Substitutions in a minibinder against galactose oxidase

The starting design is a 71-residue minibinder with three helices, set against the surface loops of galactose oxidase from Acidobacteriota.

Target sequence: MGAIILGRPNDSRIIASGFSEIGRSAIEAWFPTSMTNVPSARSGHTAVWTGTEMIIWGGSTLIIGGFTNTGARYDPTTDTWRPISTTNAPSPRSNHTAVWTGTEMIIWGGIGLLGPLNTGARYDPATDTWRPISTTNAPSPRSNHTAVWTGTEMIIWGGSDSRGPLNTGARYNPATDTWTPISTTNAPSARSAHTAIWTGSEMIIWGGAGSGGTRTNTGGRYDPRTDSWRPVSTTGAPSARSHHTAVWTGSVMIVWGGINNIDFLATGGRYDPARDSWSAMSTANAPDGRSQHTAVWTGSEMLIWGGTNLNGAQSSGGRYDPRANSWSSFTSSNAPSARSGHTAIWTGTEMVIWGGIGPLNTGGRLGFLSFYRKN

Starting binder sequence: MDIFKHLDNSEEFKEYMIELMEWARKNYSGEAMKHLDEYFEEIINGNAYIDWDMFDLFGTYLNVFIKKQGK

Co-folded model of the target and the binder:
């Protein structure tokens, strides 16, 4: 009859001490990401989940010029990092976008040493190779735009350049390496720090900051099959804001947090595109208002983590259940240090946080402790 | 004070952002001011080019900070 103890999943020290891992507990815990072969500290980088690995790329390192063209792949099951090739990689940049196509990561836009960029590339992790993407009919150079993957095309929209916010975009088809500009007829007004999600049939744009820093509670629904826009209702919408987050649940878009000219926001809303209607989110037990946090959708709950407000960077977060319209907590014990400008991905079982303003080369996985039994 | 003055001109708003922060340091103190100053220093030191969004975000943080004085 062996003793039972708790530890991190796949803990080689516990296994070497004569224990066998016998199952997952219900006890949530943070596990730090490995510091072995870790990429250099950065913020303004991107992260995508491939189904097996997190790929991070680019960003700003706070060294002269600040930008990097390096990245790495993180395997959460082994807690290991390996670098990705820089051969033919896009030029060093931050505040670009990344999407995962199912086989490749596509990087586009952002800001580099000489300003905004209209270039990008495709990274194939199976071969560790980069290929550039066409600039013909690409959107104008920009950063802080949004990107979504439709299953066949990447859609770029909005963002800003040195003269301010943009209301233009384009669809990129990697099968043909071609760009098709998006209609501006009935498009949302020019904006940056908005959100975009893909519903399976439409891209929904919401919120953001326009010329002169004016926040909006408006949005648009873009249908790539018809190249047309229709508005998102403002009836019952969350107040005008930017630097909020959005997730798609399969049926509603959830927006939460962000900032306006009055405060950091702890409010949000649920938008149902089938009805073009908003439902309010509970604020009971909601995390403190914040901006530059992250949000992921687990399949049943939205997890938010980190960000900043006037109390400084946050190492806290929350879980939101849209069916119950309720907030609950998750552990802050051993959470990554308080930060903003980090990335988050959902693996199917864990939220993985990495990097951020500092800059930081640390992160964590929010998962569950494992039971171990003495052999 | 028009915190968003020059927002649509990247070279002017970097210089103005520096002026705004110098003004804020002279007029305010406390823990919230310290956090704002640390955030500003990370932004300015992390990039050779400061884009519209970074200045808008910083200006917005400063504006919220100013409005919260006296609470």
């Amino acid at each position: 009859m062996g003793a039972i103890i708790l530890g991190r999943p796949n803990d080689s020290r516990i296994i070497a001490s004569g224990f066998s891992e016998i199952g997952r507990s219900a006890i949530e815990a943070w596990f730090p990401t490995s510091m072995t072969n870790v990429p250099s500290a950065r913020s303004g980088h991107t992260a995508v989940w491939t189904g097996t690995e997190m790929i991070i790329w680019g960003g700003s390192t706070l060294i002269i010029g600040g930008f990097t063209n390096t990245g790495a792949r993180y395997d959460p099951t082994t807690d290991t990092w390996r670098p990705i090739s820089t051969t033919n990689a896009p030029s060093p940049r931050s505040n670009h976008t990344a999407v995962w196509t199912g086989t490749e990561m596509i990087i586009w836009g952002g800001i580099g040493l000489l300003g905004p960029l209209n270039t990008g590339a495709r990274y194939d992790p199976a071969t560790d190779t980069w290929r550039p993407i066409s600039t013909t009919n690409a959107p104008s150079p920009r950063s802080n735009h949004t990107a979504v993957w439709t299953g066949t095309e990447m859609i770029i929209w909005g963002g800003s350049d040195s003269r301010g916010p943009l209301n233009t975009g384009a669809r990129y088809n990697p099968a043909t390496d071609t760009w098709t500009p998006i209609s501006t007829t009935n498009a949302p007004s020019a904006r940056s720090a908005h959100t975009a999600i893909w519903t399976g049939s439409e891209m929904i744009i919401w919120g953001g900051a326009g010329s002169g820093g004016t926040r909006t509670n408006t949005g648009g629904r873009y249908d790539p099959r018809t190249d047309s826009w229709r508005p998102v209702s403002t009836t019952g919408a969350p107040s005008a804001r930017s630097h909020h987050t959005a997730v798609w649940t399969g049926s509603v878009m959830i927006v939460w947090g962000g900032i306006n000219n009055i405060d950091f926001l702890a409010t949000g809303g649920r938008y149902d595109p089938a009805r073009d209607s908003w439902s309010a989110m509970s604020t009971a037990n909601a995390p403190d208002g914040r901006s530059q946090h992250t949000a992921v959708w687990t399949g049943s709950e939205m997890l938010i983590w980190g960000g900043t407000n006037l109390n400084g960077a946050q190492s806290s977060g929350g879980r939101y259940d849209p069916r119950a319209n309720s907030w609950s907590s998750f552990t802050s014990s051993n959470a990554p240090s308080a930060r903003s400008g980090h990335t988050a991905i959902w693996t199917g079982t864990e939220m993985v946080i990495w990097g951020g303003i500092g800059p930081l080369n640390t992160g964590g996985r929010l998962g569950f402790l494992s039971f171990y039994r003495k052999n | 004070m028009d915190i968003f003055k020059h927002l649509d001109n990247s070279e002017e708003f970097k210089e103005y952002m520096i002026e705004l922060m110098e003004w804020a340091r002279k007029n305010y103190s406390g823990e919230a001011m310290k956090h704002l100053d640390e955030y500003f220093e990370e932004i300015i030191n992390g990039n050779a080019y400061i884009d519209w969004d970074m200045f808008d975000l910083f200006g917005t943080y400063l504006n919220v900070f100013i409005k919260k004085q006296g609470k």

The binder's third helix and the loop before it supply most of the interface, mixing nonpolar packing with hydrogen bonds and salt bridges. All structures and outcomes here come from computation, and none has been measured. Each round makes substitutions in the parent, the best design so far, and is compared with it.

1. What follows from glutamine in place of Asp8 and aspartate in place of Glu42? Asp8 hydrogen-bonds to target Ser211, and Glu42 rests against target Ile357. Prediction: Computed binding goes down sharply, with no reliable placement on the target. Losing charge at one site or reach at the other could be responsible.

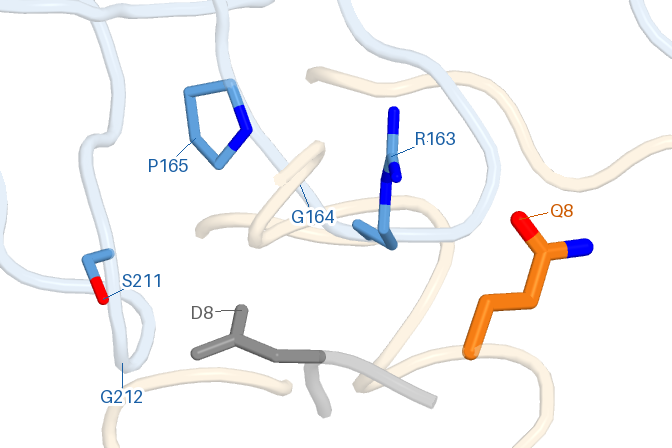
Glutamine in place of Asp8 near target Ser211 and Gly212, with the old side chain gray, the new one orange and target residues blue. The close-ups each come from a single predicted structure, whose polar contacts are dashed; the text counts only contacts that most of the models share.

2. How does the binder fare with arginine in place of Tyr39 and aspartate in place of Leu57? Tyr39 hydrogen-bonds to target Gln292, while Leu57 lies against that residue and target His243. Prediction: It ranks far worse and cannot be docked with confidence. Burying a charge where leucine sat is probably costly, though the arginine may contribute.

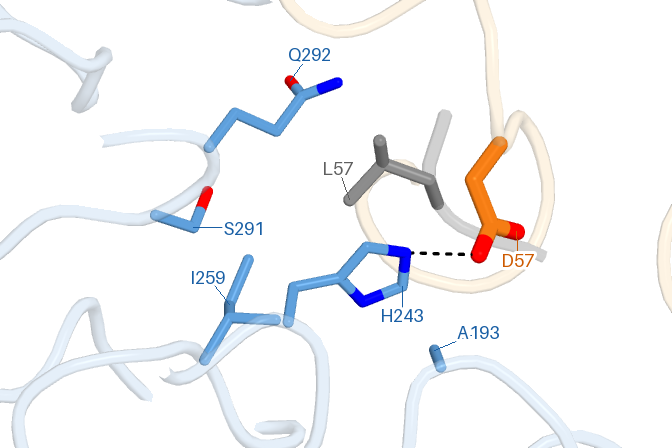
Aspartate in place of Leu57, with target His243, Ile259 and Gln292.

3. What about asparagine in place of Ala32 and lysine in place of Asp51? Ala32 touches target Leu310; Asp51 meets target Ile111 and hydrogen-bonds to Ser143 and Asn144. Prediction: A much weaker binder is expected, its position uncertain. Lysine cannot accept hydrogen bonds as aspartate does, which may explain the loss.

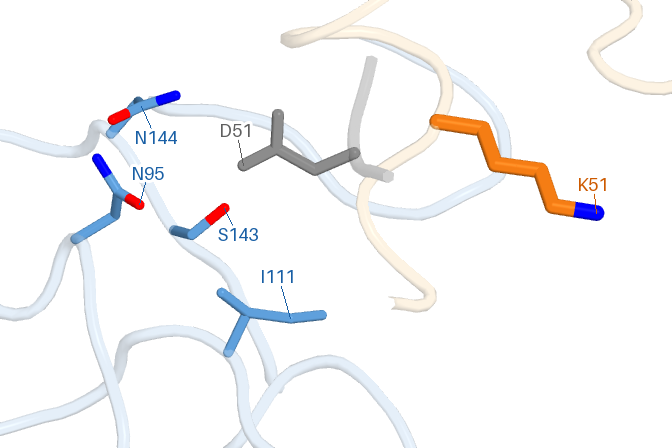
Lysine in place of Asp51, with target Asn95, Ile111, Ser143 and Asn144.

4. What comes of asparagine in place of Leu57 and serine in place of Asn63? Leu57 contacts target His243 and Gln292, and Asn63 hydrogen-bonds to the backbone of target Asn261. Prediction: The pair is predicted to impair binding severely, leaving no dependable pose. Both polar replacements for Leu57 fare badly, suggesting a need for nonpolar packing, although neither is tested alone.

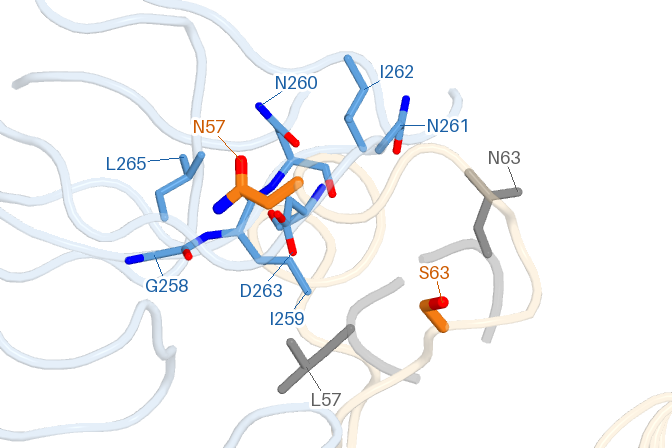
Asparagine in place of Leu57 and serine in place of Asn63, with target Ile259 and Asn261.

5. What happens with tyrosine in place of Asp8 and alanine in place of Asp56? Asp8 has its hydrogen bond to target Ser211, and Asp56 forms a salt bridge with target Arg215. Prediction: Computed binding falls a long way, and no convincing arrangement emerges. Alanine cannot pair with the arginine, a plausible cause, but the loss of Asp8 may also count.

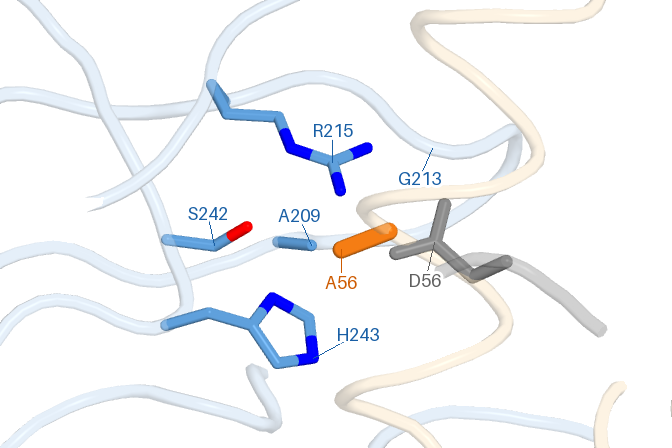
Alanine in place of Asp56, with target Arg215 and His243.

6. What is the effect of tryptophan in place of Asp53 and leucine in place of Val64? Asp53 sits against target Asn144; Val64 nestles among target Ile259, Ile262, Asp263, Phe264 and Leu310. Prediction: The variant ranks much worse, without a trustworthy pose. Both side chains grow, so crowding at either site is possible.

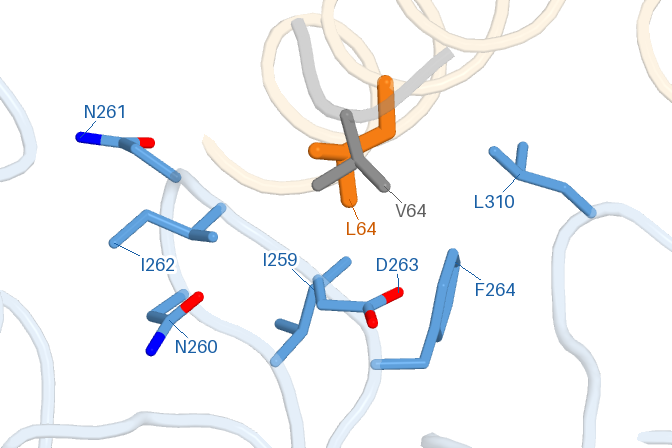
Leucine in place of Val64, with target Ile259, Ile262, Phe264 and Leu310.

7. How about tryptophan in place of Ala32, together with lysine in place of Asp51? The alanine borders target Leu310, and the aspartate contacts target Ile111, Ser143 and Asn144. Prediction: This is expected to be a weaker binder, again with no clear placement. Lys51, shared with round 3, is the natural suspect, though both variants also enlarge Ala32.

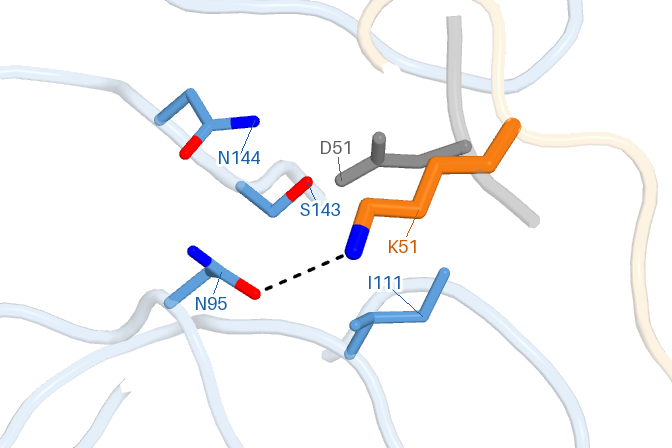
Lysine in place of Asp51 beside target Ile111, Ser143 and Asn144.

8. What results from leucine in place of Tyr39 and phenylalanine in place of Lys67? Tyr39 hydrogen-bonds to target Gln292, whereas Lys67 only grazes target Asn261 and Ile262. Prediction: Computed binding is essentially unchanged, and the parent stays. Leu39 brushes target Ile63, and Phe67 settles against Ile262. Binder Phe4 gains contact with target Gly212 and Gly213, while binder His35 leaves target Asn311 and Gly312. Gains and losses may cancel.

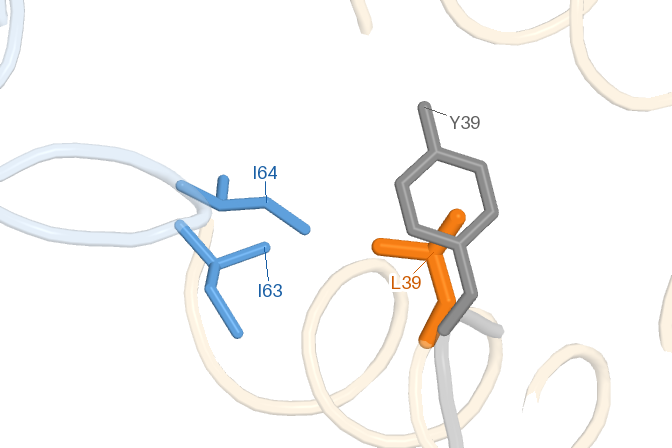
Leucine in place of Tyr39, with target Ile63 and Ile64.

9. What follows from methionine in place of Ala32 and lysine in place of Asp53? The original residues touch target Leu310 and Asn144, respectively. Prediction: Binding is predicted to suffer greatly, and the pose becomes uncertain. As in round 6, a larger residue without negative charge replaces Asp53, perhaps fitting poorly, but the methionine cannot be ruled out.

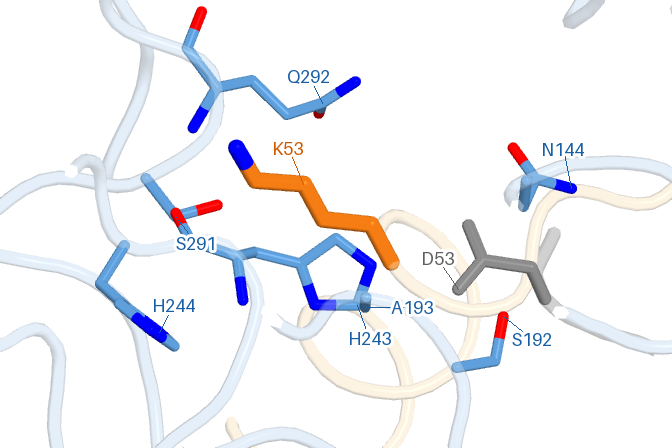
Lysine in place of Asp53, with target Asn144, His243 and Gln292.

10. How does the binder fare with tyrosine in place of Trp52 and arginine in place of Lys67? Trp52 spans target Ser160, Gly164, Pro165, Ser192, Ala209 and Gly210; Lys67 skims target Asn261 and Ile262. Prediction: It ranks far better and becomes the parent. Tyr52 keeps only the Ser160, Gly164 and Pro165 contacts, while Arg67 leans on Ile262 and hydrogen-bonds to the Asn261 backbone, a bond binder Asn63 gives up. Binder Tyr49 and Leu57 gain contact with target Phe67 and Ile259, respectively. The smaller ring may seat more easily, or the arginine may grip better.

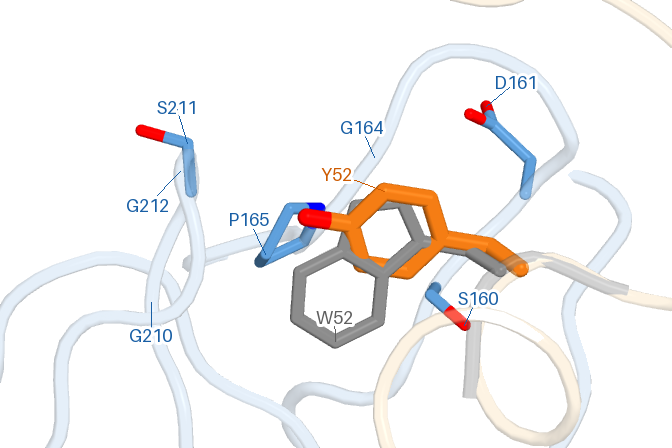
Tyrosine in place of Trp52, with target Ser160, Gly164 and Pro165.

11. What comes of alanine in place of Thr60 and histidine in place of Tyr61? In the new parent, Thr60 hydrogen-bonds to target Arg215 and touches Ile259, Asn260 and Asn261. Tyr61 contacts target Phe264 and Leu310 and hydrogen-bonds to the Asn309 backbone. Prediction: Computed binding goes up, and both substitutions are carried forward. Ala60 retains Ile259, His61 retains Phe264, and binder Phe65 regains contact with Leu310. Hydrogen bonds are lost, including those of binder Tyr39 and Arg67, so the contacts explain little. Smaller side chains may let the helix fit more comfortably.

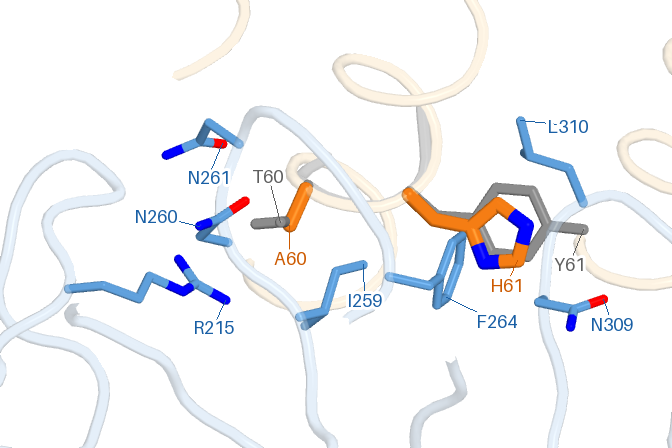
Alanine in place of Thr60 and histidine in place of Tyr61, with target Arg215, Ile259 and Phe264.

12. What happens with tyrosine in place of His6 and glutamate in place of Ile66? His6 only brushes target Arg163, and Ile66 has no lasting contact with the target. Prediction: A far weaker binder is expected. Neither new residue holds a target contact, yet the binder shifts, and its Asp8 and His35 lose hydrogen bonds to target Ser162 and Asn311. The cause may be indirect, perhaps altered packing within the binder.

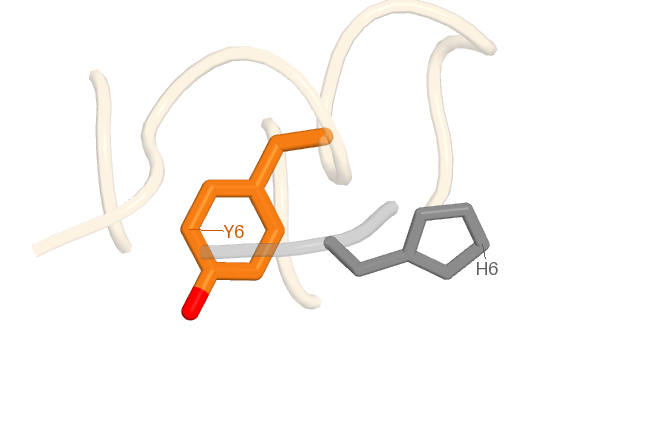
Tyrosine in place of His6, with no target residue near enough to draw.

13. What about methionine in place of Gly46 and methionine in place of His61? Gly46 lightly touches target Ser60, and His61 rests on target Phe264. Prediction: The variant ranks about level, so the parent is kept. Met46 reaches target Ser43, Ser60, Ile357, Gly358 and Pro359, and Met61 adds Ile259. Binder Asp8 and Ala48 lose contact with target Ser162 and Phe67, possibly offsetting the extra packing.

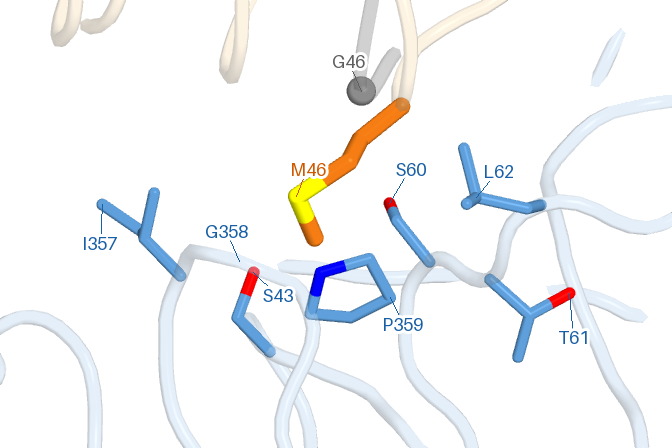
Methionine in place of Gly46, with target Ser43, Ser60 and Ile357.

The best design comes from round 11, carrying Tyr52, Ala60, His61 and Arg67. It ranks far better than the start and has a confidently predicted interface.

Final binder sequence: MDIFKHLDNSEEFKEYMIELMEWARKNYSGEAMKHLDEYFEEIINGNAYIDYDMFDLFGAHLNVFIRKQGK

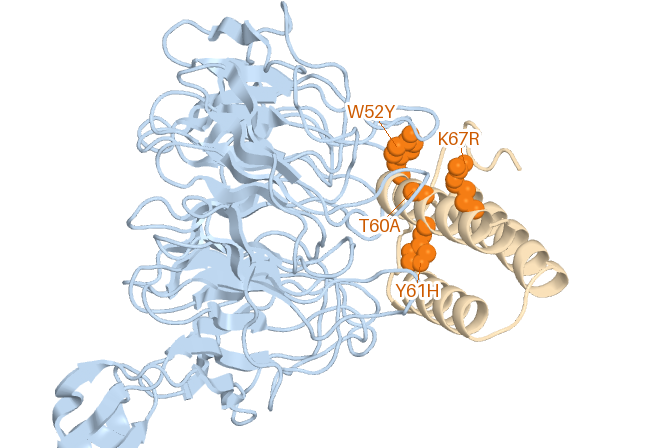
The final complex, target pale blue and binder pale orange, with side chains that differ from the start as orange spheres.

What does this target want from a binder? Since substitutions come in pairs, individual preferences remain inferences. The predictions favor acidic residues at binder positions 51, 53 and 56, facing the target's Asn95, Ser143, Asn144, His243 and Arg215. They favor nonpolar Leu57 and compact Val64 against the patch around target Ile259, with binder Phe65 on target Leu310 and binder Lys68 paired with target Asp263. Binder Tyr49 and Tyr52 lay aromatic rings on the loops holding target Pro116 and Pro165. Small Ala60 with His61 suits the interface, as does Arg67 beside target Ile262. The predictions argue against removing those acids or Asp8, making position 57 polar, enlarging Ala32 or Val64, and assuming that more contacts help or that residues outside the interface are free to change.